# Designing a minibinder for an acidic face of acyl carrier protein

The binding site on bacterial acyl carrier protein posed a problem of mixed chemistry. A narrow strip of nonpolar side chains lay among aspartates and glutamates, so a binder had to cover the strip while accommodating the negative charge around it. The design was a helical minibinder of 88 residues. All structures and outcomes described here came from computational models, and none was tested by experiment.

Target sequence: MIFEKLAALLAEQFSVDVDSITMDTTFEDLNADSLDIVELTMALEEEFGLEEMEDEDLSGIATVADLVRYLKSKLDD

Starting binder sequence: SERERARIEALASLYFRMRRTLRRVLRAKRAGSPEVRRLIAEFVFLFEQAEELRSVRGDSPKQRRRQEFHERVAELLEELRERLAESA

In the starting model, Ile8, Leu11, Ala12, Tyr15 and Phe16 of the binder's first helix lay along the target stretch from Asp33 to Thr41, while binder Arg19 reached target Glu45. The third helix contributed basic residues and Phe69. Each step altered the best design so far, called the parent, and was judged against it.

## The two contact helices and their surroundings

In step 1, R23W was predicted to strengthen binding greatly. Arg23, on the binder's first helix, had formed a salt bridge with target Glu54. The tryptophan instead lay against target Glu45 and the loop residues Glu51 and Glu52, and donated a hydrogen bond to Glu45. Binder Phe16 meanwhile lost contact with target Asp55. An indole can cover the aliphatic stems of glutamates while offering its NH to a carboxylate, which was probably worth more than an exposed ion pair. This variant became the parent.

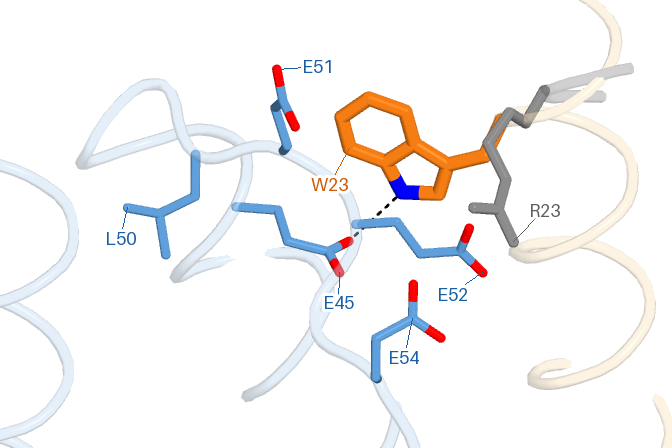
R23W near target Glu45, Glu51, Glu52 and Glu54, with the old side chain in gray, the new one in orange and the target's residues in blue. Here and below, any dashes link polar atoms that lie close in one sampled model; some don't hold up in repeat predictions, and the text doesn't count them.

Step 2 introduced R66K on the third helix and was predicted to impair binding. Like the arginine, the lysine paired with target Asp33 and Asp36 and rested against target Leu35. The only contact lost was a distant salt bridge between binder Arg72 and target Glu46, so the local contacts did not explain the decline. Arg66 was retained.

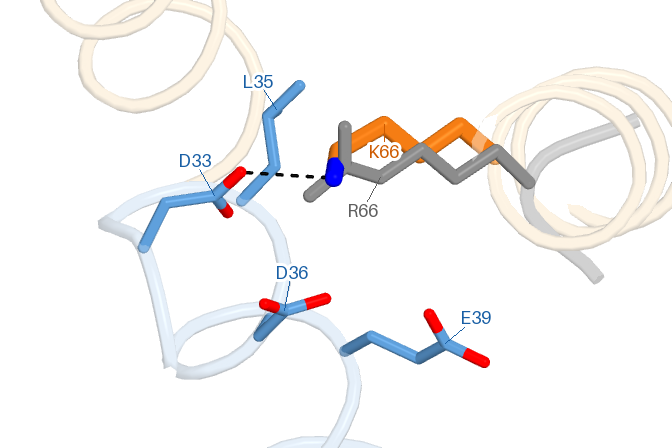
R66K with target Asp33, Leu35, Asp36 and Glu39.

F16D, in step 3, was predicted to improve binding. In the parent, this first-helix phenylalanine touched target Ile37 and Val38. The aspartate kept only Val38 and brought a like charge close to target Asp55. Elsewhere, binder Ala12 gained contact with target Leu35 and binder Arg20 paired with Asp55, although binder Tyr15 lost Val38. A small polar side chain may have let the helix settle more favorably, outweighing the repulsion. Asp16 was carried forward alongside Trp23.

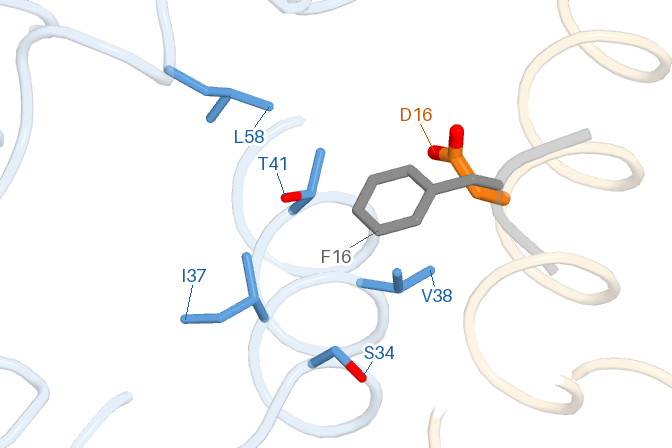
F16D among target Ser34, Ile37, Val38, Thr41 and Leu58.

Binding was predicted to weaken sharply with L22W in step 4. Neither side chain at this first-helix position made a lasting contact with the target, though binder Arg72 lost its salt bridge to target Glu46. The bulky ring may have disturbed the packing of the binder's own helices, but the interface contacts could not establish this. Leu22 remained.

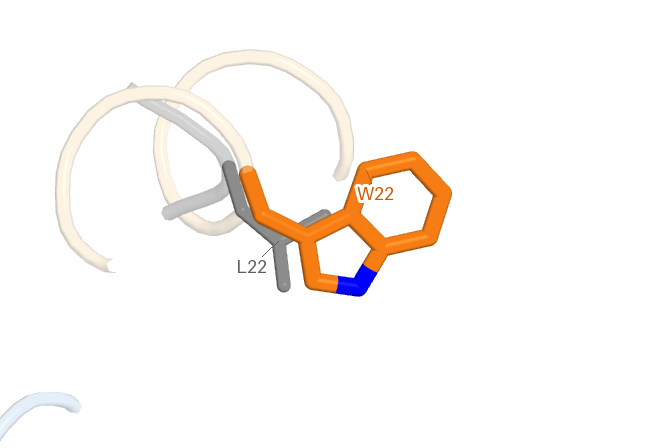
L22W, with no target residue near enough to be drawn.

In step 5, R66L was predicted to leave binding essentially unchanged. The leucine preserved the contact with target Leu35 but gave up the salt bridges to target Asp33 and Asp36. Binder Lys62, one helical turn away, picked up Asp33 and may have compensated. A positive charge at position 66 thus appeared dispensable in this parent, but with nothing gained, the arginine stayed.

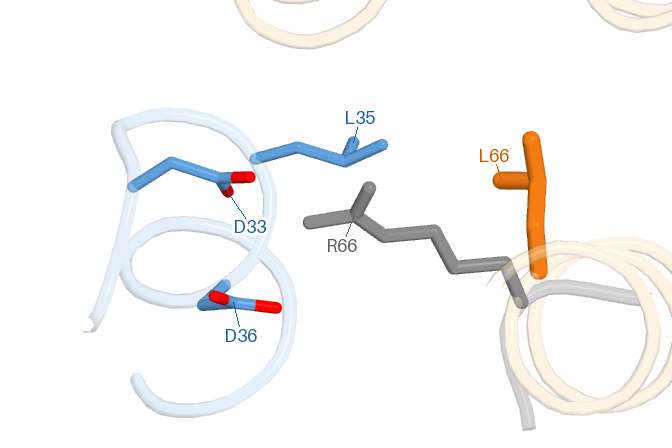
R66L beside target Asp33, Leu35 and Asp36.

## The acidic rim and the Leu35 patch

Step 6 combined R19S, R27H, R65H and R66Y, which together were predicted to impair binding severely. The variant could not be placed reliably on the target. In the parent, binder Arg19 had lain across target Thr41 and Met42, paired with Glu45 and hydrogen-bonded to the Met53 backbone. Binder Arg27 had paired with target Glu52, binder Arg65 had engaged target Gln13 and Glu39, and binder Arg66 had bridged target Asp33 and Asp36. Removing so much positive charge opposite an acidic surface was a plausible cause, although no single substitution could be blamed. None was kept.

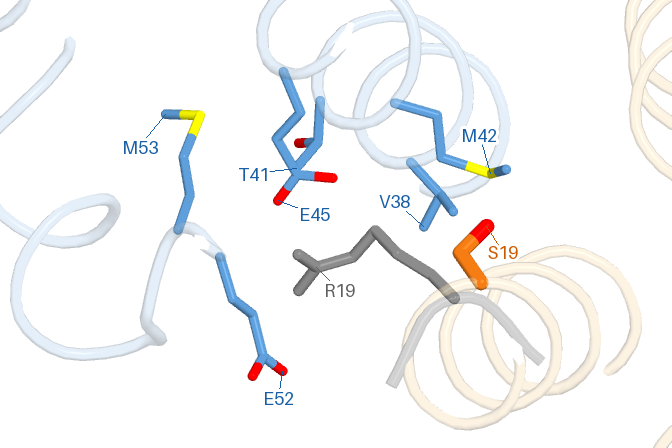
R19S near target Thr41, Met42, Glu45 and Met53, with the variant laid onto the earlier design's pose.

The substitution in step 7, I8K, was predicted to weaken binding. Ile8, early in the first helix, had rested on target Asp33 and Leu35. The lysine formed a salt bridge with Asp33 but no longer covered Leu35, and binder Arg65 gained a salt bridge with target Glu12. The new ion pairs apparently did not repay the lost nonpolar contact, and the isoleucine was retained.

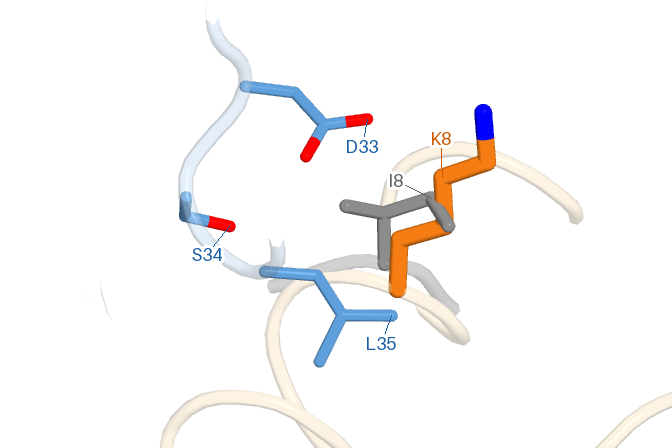
I8K next to target Asp33, Ser34 and Leu35.

Step 8 brought together I8T, L11V, Y15H and K62L and was predicted to weaken binding greatly, leaving no dependable model of the complex. Binder Ile8, Leu11 and Tyr15 had jointly enclosed target Leu35, while binder Lys62 had paired with target Asp36. Smaller or more polar side chains probably left the leucine poorly covered, but that effect could not be separated from the loss of the lysine. The parent stood.

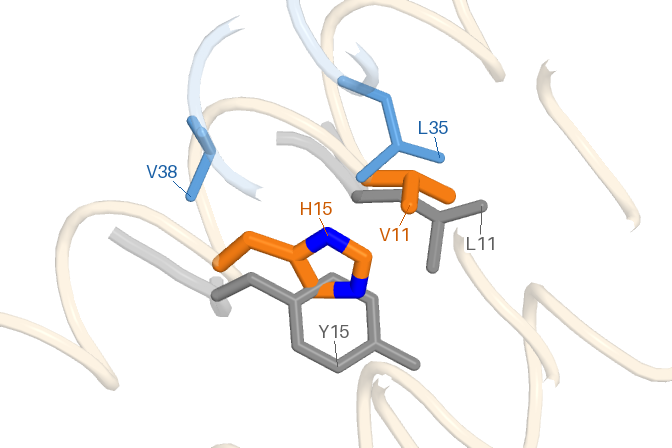
Y15H and L11V near target Leu35 and Val38, with the variant superimposed on the earlier design's pose.

In step 9, R27Q was predicted to impair binding. Arg27, far along the first helix, had lain against target Glu52 and formed a salt bridge with it, whereas the glutamine made no persistent contact. Reaching this acidic loop seemed to require a long, positively charged side chain, and Arg27 was kept.

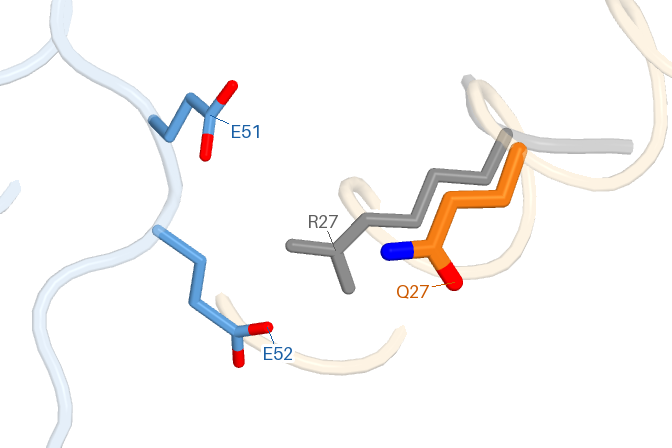
R27Q opposite target Glu51 and Glu52.

The combination of A12E, R20I, R66L and R72K in step 10 was predicted to impair binding markedly, and its placement on the target was uncertain. Binder Ala12 had sat against target Ser34 and Leu35, and binder Arg20 had paired with target Glu52 and Asp55. Binder Arg66 had engaged target Asp33, Leu35 and Asp36, and binder Arg72 had reached target Glu46. Because R66L alone had been neutral in this parent, the loss probably involved the other substitutions. A glutamate crowded near the target's aspartates and the removal of Arg20 were both candidates. The set was discarded.

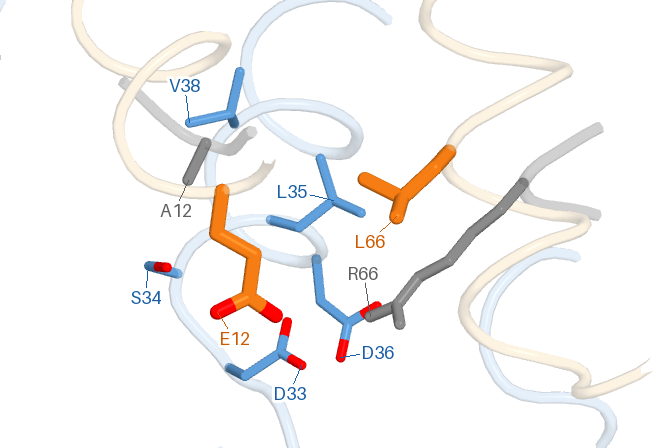
R66L and A12E around target Asp33, Ser34, Leu35, Asp36 and Val38.

## The middle of the first helix and the neighboring helices

For R19W, in step 11, binding was predicted to weaken substantially. The tryptophan touched target Met42 and Glu45 and hydrogen-bonded to the latter. It lacked, however, the arginine's salt bridge to Glu45, its contact with target Thr41 and its hydrogen bond to the target's Met53 backbone. The ring that had suited position 23 apparently could not replace a flexible, charged side chain able to reach both helix and loop. Arg19 stayed.

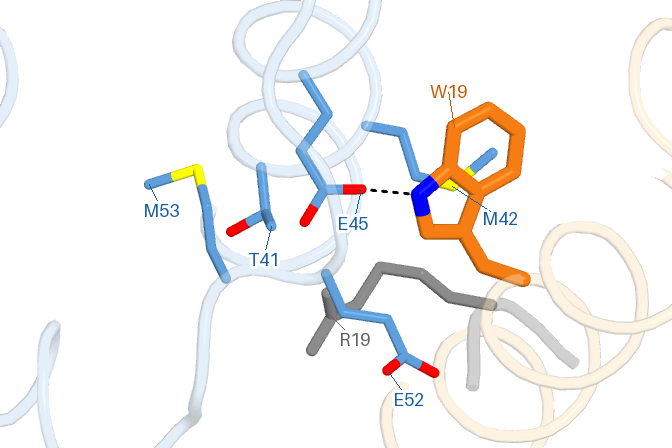
R19W with target Thr41, Met42, Glu45 and Met53.

Step 12 made the single substitution A12L, which was predicted to impair binding severely. No credible bound arrangement emerged. The binder's alanine had fitted directly against target Ser34 and Leu35, and there was probably no room for more than its methyl group. This reading also fitted the outcome of step 10, which had placed a glutamate here. Ala12 was preserved.

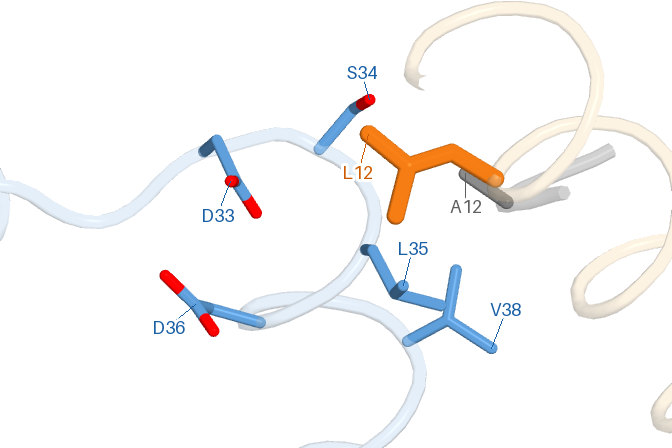
A12L near target Ser34, Leu35 and Val38, with the variant placed on the earlier design's pose.

In step 13, E42R, F45R, R66H and E68A were together predicted to have little effect on binding. Binder positions 42 and 45, on the second helix, and 68, on the third, had no stable target contact before or after. Binder His66 kept target Leu35 and hydrogen-bonded to target Asp33, in place of the arginine's salt bridges. Binder Lys62 moved from target Asp36 to Asp33 and the Asn31 backbone, binder Arg65 exchanged target Gln13 for Phe14, and binder Ile8 lost Leu35. Gains and losses seemed to balance, and the parent was unchanged.

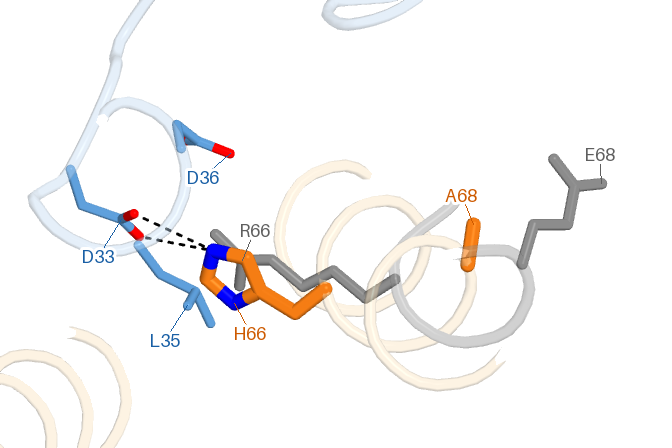
R66H and E68A, shown with target Asp33, Leu35 and Asp36.

Step 14 combined R17Q, R20K, Q67V and E86A and was predicted to strengthen binding. Of these binder positions, only 20 contacted the target: its arginine had paired with Glu52 and Asp55, while the lysine paired with Asp55 alone. Binder Lys62 also gained a salt bridge with target Asp33. The substitutions at 17 on the first helix and at 67 and 86 on the third may have acted through the binder's own structure, but the gain could not be assigned to any one change. All four entered the new parent.

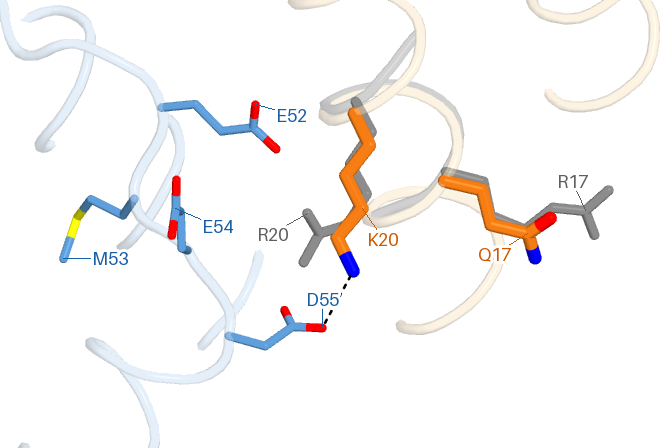
R20K and R17Q near target Glu52, Met53, Glu54 and Asp55.

Step 15 applied R66K to this parent and was predicted to weaken binding greatly, with no reliable placement of the binder. Arg66 had been touching target Leu35 and pairing with target Asp33, Asp36 and Glu39. A lysine cannot spread hydrogen bonds as widely as a guanidinium group, but this did not explain why uncharged replacements had been tolerated in the previous parent. Charge alone evidently did not govern this position, and the arginine remained.

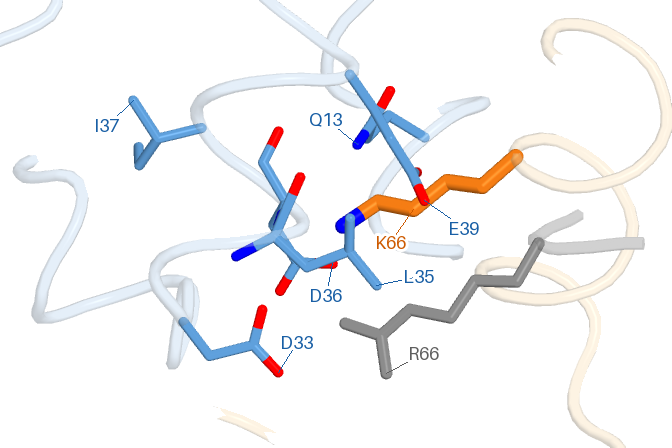
R66K near target Asp33, Leu35, Asp36 and Glu39, with the variant overlaid on the earlier design's pose.

In step 16, D16L was predicted to impair binding strongly. The leucine removed the like charge near target Asp55, yet only grazed target Val38, against which the aspartate had rested. Binder Lys62 lost its salt bridge to target Asp33, while binder Arg27 and Arg65 gained packing against target Glu52 and Glu12, respectively. Taken with step 3, this suggested that position 16 suited a short polar side chain better than a larger hydrophobic one. Asp16 was kept.

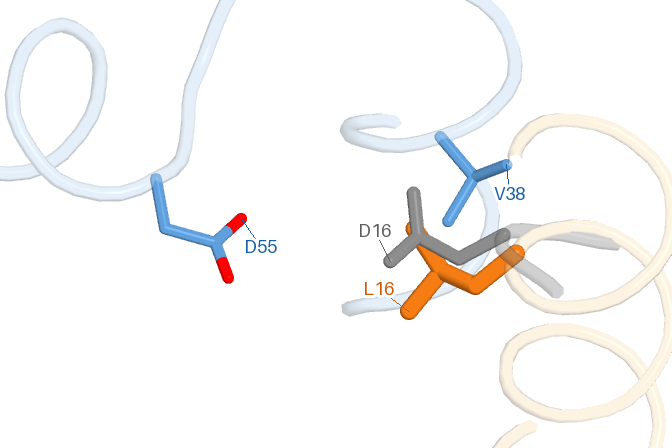
D16L with target Val38 and Asp55.

## The assembled interface

The best design was the product of step 14, carrying F16D, R17Q, R20K, R23W, Q67V and E86A. It was predicted to bind far more strongly than the starting design, and its interface was modelled with confidence.

Final binder sequence: SERERARIEALASLYDQMRKTLWRVLRAKRAGSPEVRRLIAEFVFLFEQAEELRSVRGDSPKQRRRVEFHERVAELLEELRERLAASA

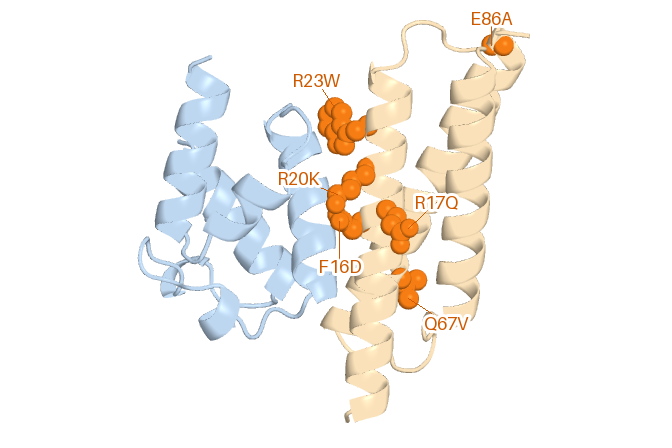
The final complex, with the target in pale blue, the binder in pale orange and the side chains that differ from the start as orange spheres.

The predictions favored a binder that enclosed target Leu35 with nonpolar surface from Ile8, Leu11 and Tyr15, with a very small residue at position 12 to allow close approach. Further along the first helix, they favored a short polar residue at 16 against target Val38, an arginine at 19 linking target Glu45 to the Met53 backbone, and a tryptophan at 23 over target Glu45, Glu51 and Glu52. Basic residues at 20 and 27 met target Asp55 and Glu52.

On the third helix, binder Lys62 and Arg66 faced target Asp33 and Asp36, although position 66 had also tolerated leucine and, amid other changes, histidine. Binder Arg65 lay against target Gln13, and binder Phe69, which was never varied, covered target Glu39 and Met42. The predictions disfavored added bulk at binder positions 12 and 22, large hydrophobic side chains at 16 and 19, lysine at 8 or 66, and loss of the charge at 27. Acidic as the target was, positive charge appeared to help only where it fitted, and not at the expense of close packing.